# Side-chain substitutions in a minibinder against a ferritin-like protein

The target was a ferritin-like domain-containing protein from Acetobacteraceae.

Target sequence: MASDIRDLLTMELQDTYSAETQILDALPQMIDATTNPKLKQAFQEHLQVTQRQVERLETVCQQLGIEPEGETCNAMEGLVEESEEIIDELDRGPVLDAALIGAAQKVEHYEMAAYGTLTAMLKSMGETKAADLLAQTLKEEKDTDELLTQIAESEVNPAALGQQPANDQAGGSRGAA

Starting binder sequence: NLAEYRAKLQAAEDTYIAAVLAVLAEAERDGLSPEQTSRKKRLAEISHENRVQRINRRYERKQ

Predicted structure:
């Protein structure tokens, strides 16, 4: 049971390590299920980034004398499970691609919260080298989230809507009439 | 259903076997130390455990 800030840091690092290993295991299935080429490439690139993030966490844990393995991250288990259900239930195509972006962005935002928390705690404890390492991961997750939004807006959502240039712009048509 | 559950478990086993074989190939190709090899194999085990745990929980909820 955590009773001080060092125990809490250990628990948060171990939770984040579990989350990262679950993401590594989920990404190949997401890549395979994706049909939009830019989205598939973004997931493929993020798999490589996540592998380096696991190594970075291991480095931070080693620097702090902390074992990286702990209890399973229940939040990430839930997020991965939802993505697997979406893949099982939706046909391959732009609607599944849109659902996968949503699932992936939930994962990225969980990680942004986790790494933001870890970075702030490490800075407060004077562990500036560890904080700087994990700040790199925080930036990577923010960048991935922004890329996913760009792909959704530019390609995936329009394709899911039938590839019309604008959803509510029909010349002369009216919802008001 | 039970057939879908068994298929998912088989796919997880196939993925795990492939991951371990990839670690062993990397170890031979790149001359990994026993410690490095053991660490990479442990990561493959954790990944497998995660996937099996999710498959089991999903099946149990449907029962």
């Amino acid at each position: 049971m955590a009773s001080d800030i060092r125990d809490l840091l250990t628990m948060e690092l171990q939770d984040t390590y579990s989350a990262e290993t679950q993401i590594l295991d989920a990404l190949p299935q997401m890549i395979d299920a994706t049909t939009n080429p830019k989205l598939k490439q973004a997931f493929q690139e993020h798999l490589q980034v996540t592998q380096r993030q696991v190594e970075r966490l291991e480095t931070v844990c080693q620097q702090l004398g902390i074992e990286p393995e702990g209890e399973t991250c229940n939040a990430m288990e839930g997020l991965v499970e939802e993505s697997e259900e979406i893949i099982d239930e939706l046909d391959r195509g732009p609607v599944l691609d849109a659902a996968l972006i949503g699932a992936a962005q939930k994962v990225e935002h969980y990680e942004m919260a986790a790494y933001g928390t870890l970075t702030a705690m490490l800075k407060s404890m004077g562990e500036t080298k560890a904080a700087d390492l994990l700040a790199q991961t925080l930036k990577e997750e923010k960048d991935t989230d922004e890329l996913l939004t760009q792909i959704a807006e530019s390609e995936v959502n329009p394709a899911a809507l039938g590839q019309q240039p604008a959803n509510d712009q029909a010349g002369g048509s009216r919802g008001a009439a | 259903n039970l057939a879908e559950y068994r298929a998912k478990l088989q796919a997880a086993e196939d993925t795990y076997i492939a991951a371990v074989l990839a670690v062993l190939a990397e170890a031979e190709r790149d001359g990994l130390s026993p410690e490095q090899t053991s660490r990479k194999k442990r990561l493959a085990e954790i990944s497998h455990e995660n996937r099996v745990q999710r498959i089991n929980r999903r099946y149990e909820r449907k029962q």

All structures and outcomes described here were predicted computationally, and none was measured in an experiment.

## Along the binder's second helix

The first step was Ile46Lys, in the binder's second helix, where the isoleucine lay against target Thr21 and Glu69. Predicted binding was weaker, so the starting design remained the template, meaning the best design so far. The variant could not be placed reliably on the target. Plausibly, this spot needed a compact nonpolar group more than a charge.

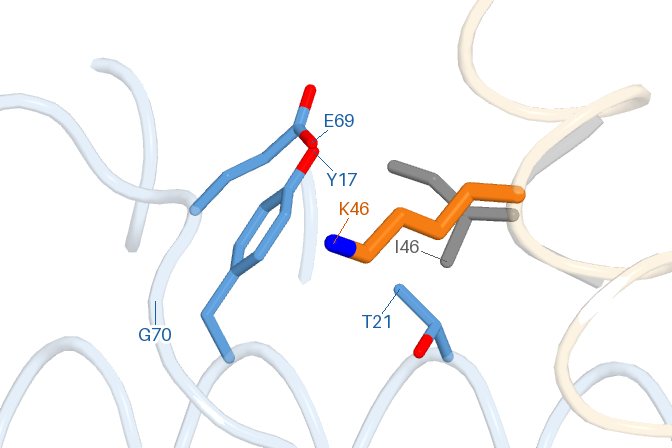
Ile46Lys laid onto the earlier design's pose, with the old side chain gray, the new one orange, and target residues including Thr21 and Glu69 blue. Dashes in these pictures mark polar contacts in a single prediction; some don't hold up in repeat predictions, and the text doesn't count them.

Arg39His, earlier in that helix, replaced an arginine that formed a salt bridge with target Glu58. The predicted effect was neutral, and the template stayed. Histidine made a hydrogen bond to the same glutamate, apparently an adequate replacement.

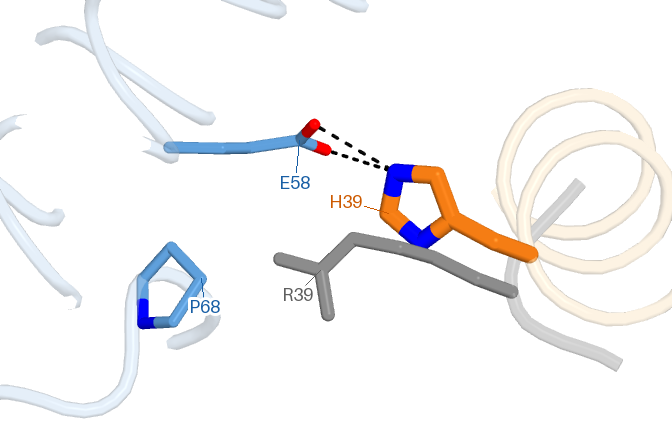
Arg39His beside target Glu58 and Pro68.

Gln53Met changed a glutamine that touched target Glu77 and hydrogen-bonded to it. Predicted binding was about the same, and glutamine was retained. Methionine rested against target Thr72 and Glu77, so added packing may have offset the lost hydrogen bond.

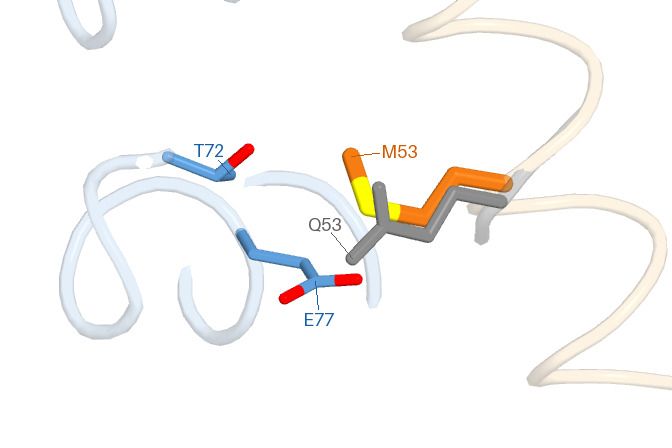
Gln53Met with target Thr72 and Glu77.

Arg39Gln returned to the arginine paired with target Glu58. This variant was predicted to bind worse and was dropped. Glutamine hydrogen-bonded to target Tyr17 and Glu58, and binder Leu43 reached target Val54. Losing the charge may have mattered, but that could not be the whole explanation, since the usually neutral histidine was tolerated.

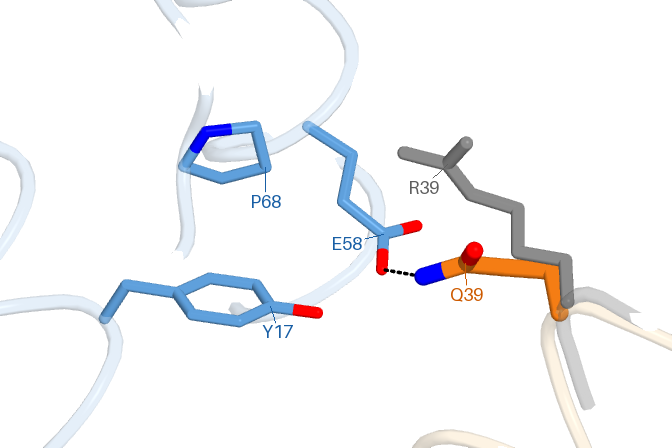
Arg39Gln near target Tyr17, Glu58 and Pro68.

Near the binder's C-terminus, Arg61Lys altered a salt-bridge partner of target Glu81. Predicted binding hardly changed, and the template kept arginine. Lysine bridged to target Glu81 and Glu85, with some contacts shifting elsewhere. Either positive side chain seemed to suit this acidic patch.

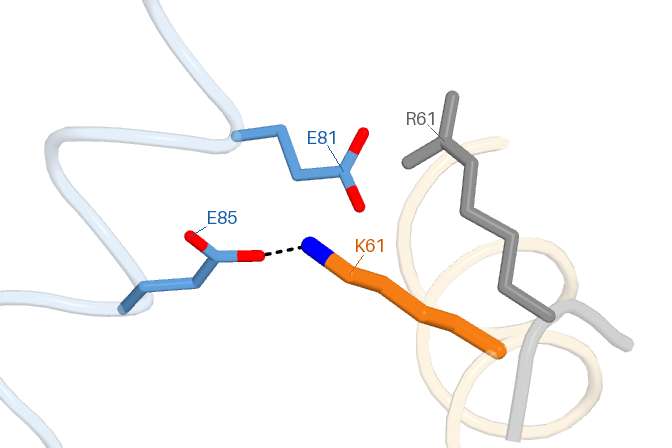
Arg61Lys with target Glu81 and Glu85.

## The middle of the interface and its surroundings

Arg54Ala cut back a side chain that formed salt bridges with target Asp25 and Glu84 and lay against Glu77, Val80 and Glu84. The variant was predicted to bind about as well as the template and was not adopted. Alanine only grazed target Glu84. Elsewhere, binder Lys40 paired with target Glu55 and binder Leu43 met target Val54, while binder Lys8 and Gln53 lost polar links to target Asp88 and Glu77, respectively. Either the shifts compensated, or the arginine contributed less than its contacts suggested.

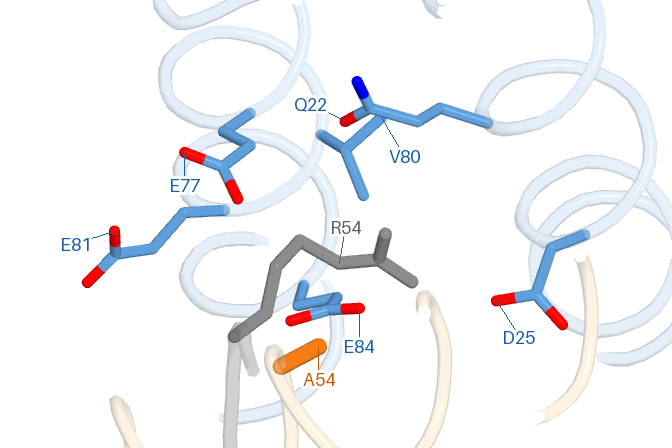
Arg54Ala among target residues including Asp25, Glu77, Val80 and Glu84.

The next step, Gln53Arg, again replaced the glutamine hydrogen-bonded to target Glu77. The predicted effect was positive, and this variant became the template. Arginine lay against target Thr72 and Glu77, as methionine had, but also formed a salt bridge with Glu77. That comparison pointed to charge as the useful addition.

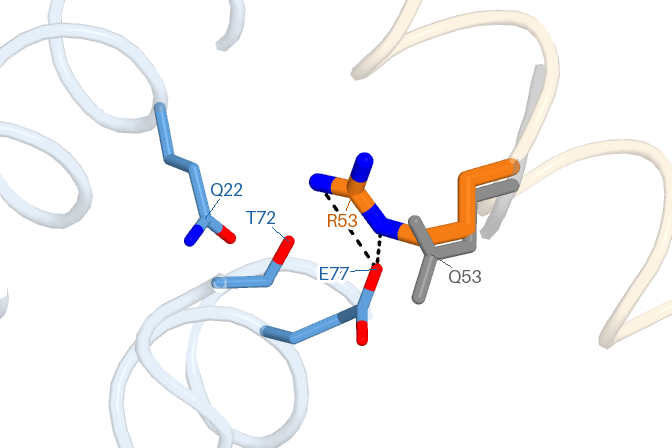
Gln53Arg with target Gln22, Thr72 and Glu77.

Asn50Ser shortened a residue that hydrogen-bonded to target Thr21 and touched Gln22. Predicted binding was weaker, so asparagine stayed. Serine bonded to target Glu77 instead, and among other shifts, binder Ile46 lost its packing against target Thr21 and binder Arg53 its packing against target Glu77. The longer amide probably helped to seat its neighbours.

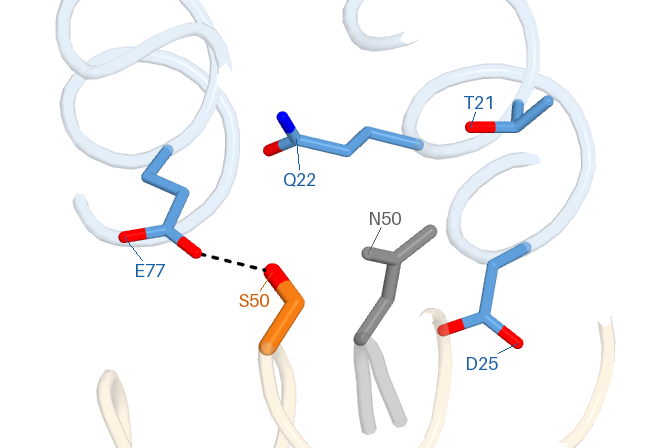
Asn50Ser near target Thr21, Gln22, Asp25 and Glu77.

Arg53Ala removed the arginine that lay across target Thr72 and paired with Glu77. The predicted effect was negative, leaving the template unchanged. Alanine made no lasting contact, and binder Arg54 and Arg58 lost packing against target Glu84 and Glu81, respectively. A methyl group presumably lacked both the reach and the charge for this site.

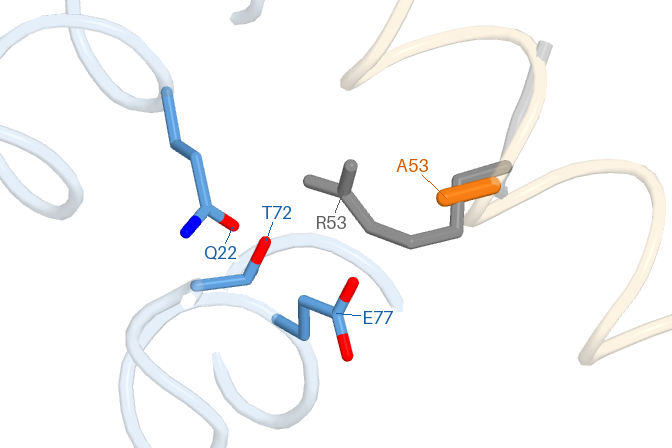
Arg53Ala with target Gln22, Thr72 and Glu77.

Toward the start of the helix, Arg39Trp put a large ring in place of the arginine that touched and paired with target Glu58. The variant was predicted to bind worse and was set aside. Tryptophan still touched Glu58, with a hydrogen bond replacing the salt bridge. Histidine, glutamine and tryptophan all made such a bond, so the contacts did not explain why only histidine was tolerated.

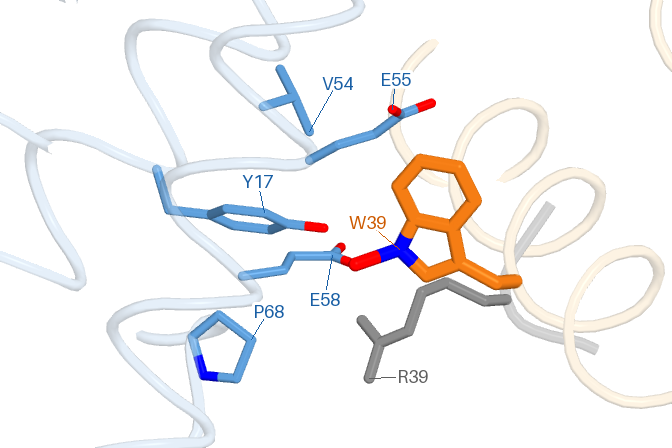
Arg39Trp among target residues including Tyr17, Val54 and Glu58.

Ala22Asn changed a residue in the binder's first helix that had no persistent contact with the target. It made no appreciable difference to predicted binding and was not kept. Asparagine also stayed clear of the target, which probably accounted for the result.

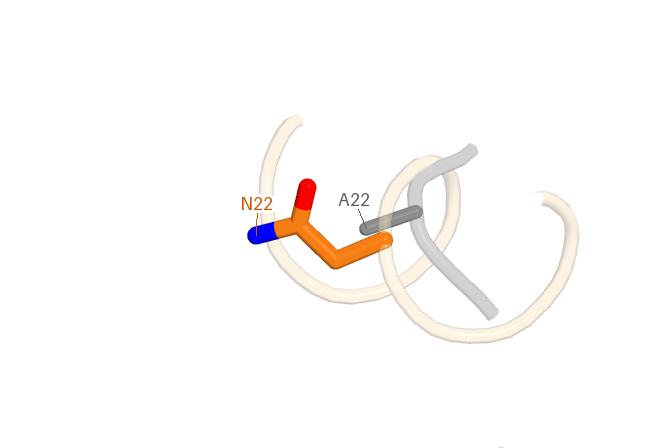
Ala22Asn, with no target residue near enough to be drawn.

Back in the second helix, Arg53Glu reversed the charge of the residue paired with target Glu77. Predicted binding was weaker, and arginine remained. The new carboxylate sat close to that of Glu77, and binder Arg42 lost its packing against target Glu69. Repulsion was a likely contributor, consistent with arginine faring best of the residues tried here.

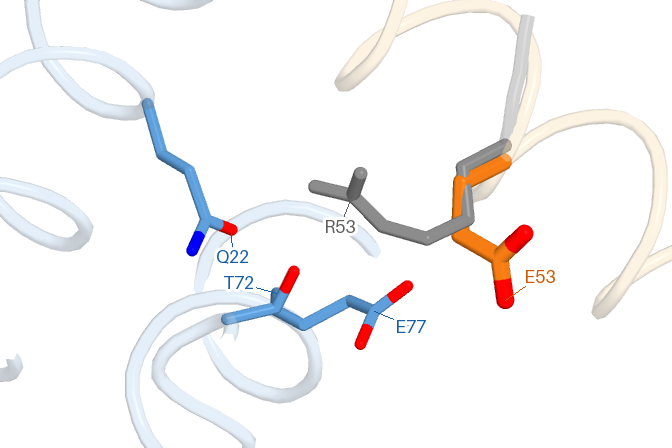
Arg53Glu with target Gln22, Thr72 and Glu77.

Arg54Leu replaced the arginine that bridged to target Asp25 and Glu84 and rested against Val80 and Glu84. This variant was predicted to bind better and became the template. Leucine settled against target Glu81 and Glu84, while binder Arg51 gained a salt bridge to that same Glu84 and binder Arg58 packed against it. Glutamate has nonpolar methylene groups behind its charged tip, and leucine may have covered these while leaving the charge to nearby arginines. Alanine was presumably too small to do the same.

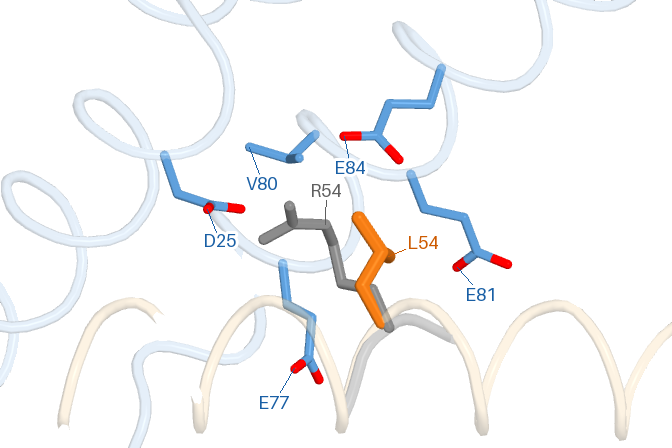
Arg54Leu among target residues including Asp25, Val80, Glu81 and Glu84.

Two turns earlier, Ser47Val exchanged a serine hydrogen-bonded to target Asp25 for a branched nonpolar residue. Predicted binding was stronger, and the substitution joined the template. Valine fitted against target Leu24 and Asp25, and binder Leu43 also reached target Leu24. This small hydrophobic cluster was probably worth more than a hydrogen bond that water could equally supply.

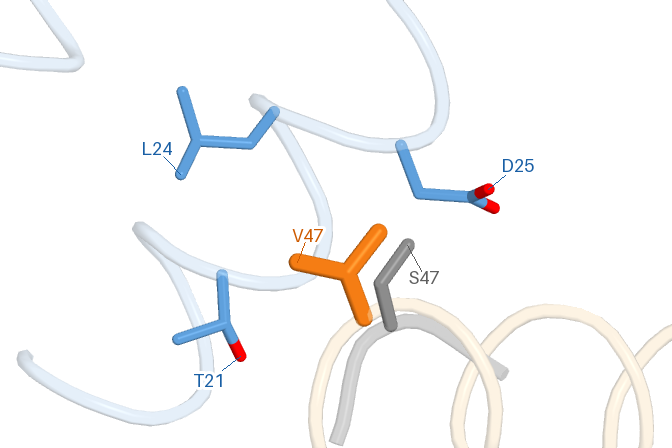
Ser47Val with target Thr21, Leu24 and Asp25.

## The N-terminal end of the binding helix

Arg42Tyr changed an arginine that lay along target Glu69 and formed a salt bridge with it. The predicted effect was negative, and the template stood. Tyrosine offered only a hydrogen bond, and binder Glu49 now sat close to target Glu69. The arginine may have both held that glutamate and eased repulsion between the acids.

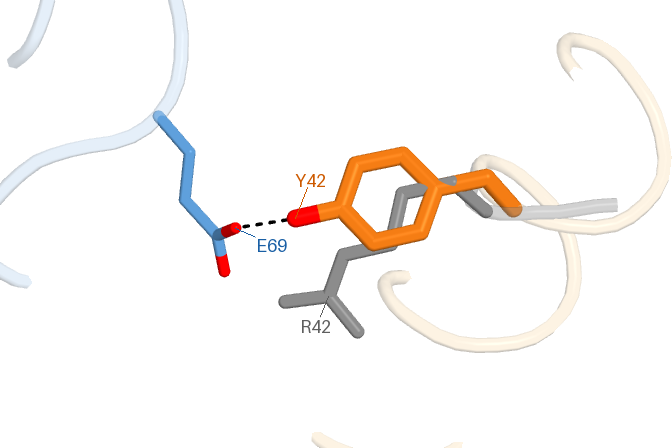
Arg42Tyr beside target Glu69.

Ser38Ala removed a hydroxyl from a residue with no regular partner on the target. Predicted binding was essentially unchanged, so serine stayed. Alanine found no partner either, suggesting that the position mattered little to the interface.

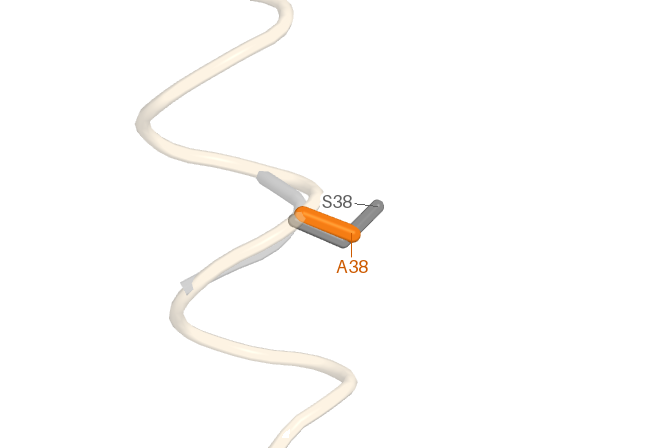
Ser38Ala, with no target residue within drawing distance.

Glu35Asp shortened an acidic side chain that likewise made no sustained target contact. The variant was predicted to bind about equally well and was not carried forward. Aspartate kept the charge and stayed off the target, so there was probably little to gain or lose.

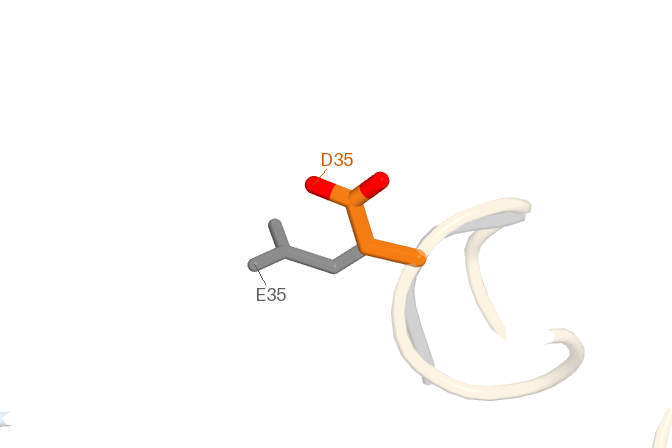
Glu35Asp, with no target residue close enough to show.

Lys40Thr replaced a lysine that formed a salt bridge with target Glu55. Predicted binding was weaker, and lysine was retained. Threonine made no stable contact, although binder Arg39 gained packing against target Glu58. The short, neutral side chain most likely could not stand in for the charge pair.

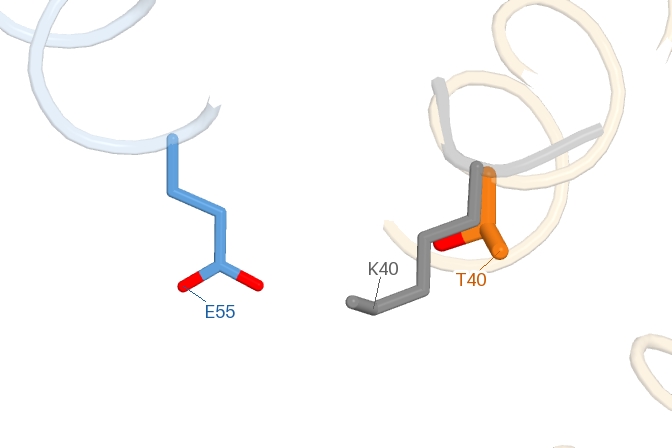
Lys40Thr beside target Glu55.

## The interface as a whole

The best design carried Ser47Val, Gln53Arg and Arg54Leu. It was predicted to bind far better than the start, with a confidently modelled interface.

Final binder sequence: NLAEYRAKLQAAEDTYIAAVLAVLAEAERDGLSPEQTSRKKRLAEIVHENRVRLINRRYERKQ

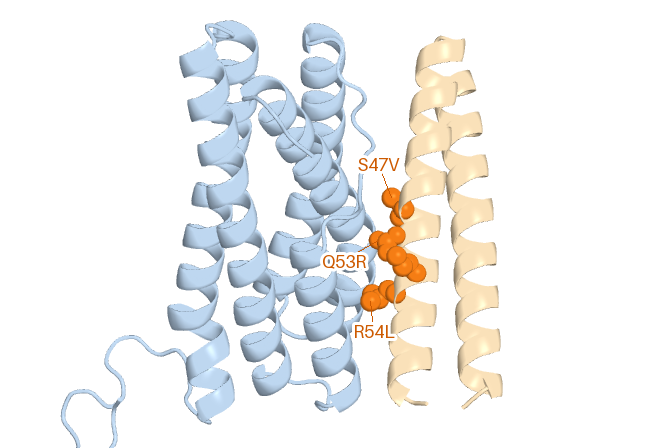
The final complex, with the target pale blue, the binder pale orange and the side chains that differ from the start as orange spheres.

The predictions favored a binding helix that combined nonpolar packing with long, positive side chains. For packing, binder Leu43, Ile46 and Val47 covered the region around target Thr21 and Leu24, and binder Leu54 lay against target Glu81 and Glu84. Between them, binder Asn50 supplied a hydrogen bond to target Thr21.

For charge, the predictions favored binder Lys40, Arg42 and Arg53 opposite target Glu55, Glu69 and Glu77, respectively. Binder Arg51, Arg57 and Arg58 also paired with target acids but were never varied, and binder position 61 accepted arginine or lysine. Arginine or histidine was preferred at binder position 39, although it was not among the final design's steady contacts.

The changes to avoid, by these predictions, were lysine at binder position 46, serine at 50, alanine or an acid at 53, glutamine or tryptophan at 39, and the neutral replacements tried at 40 and 42. Acidic as this surface was, it did not reward a polar partner everywhere: at binder positions 47 and 54, the predictions favored valine and leucine.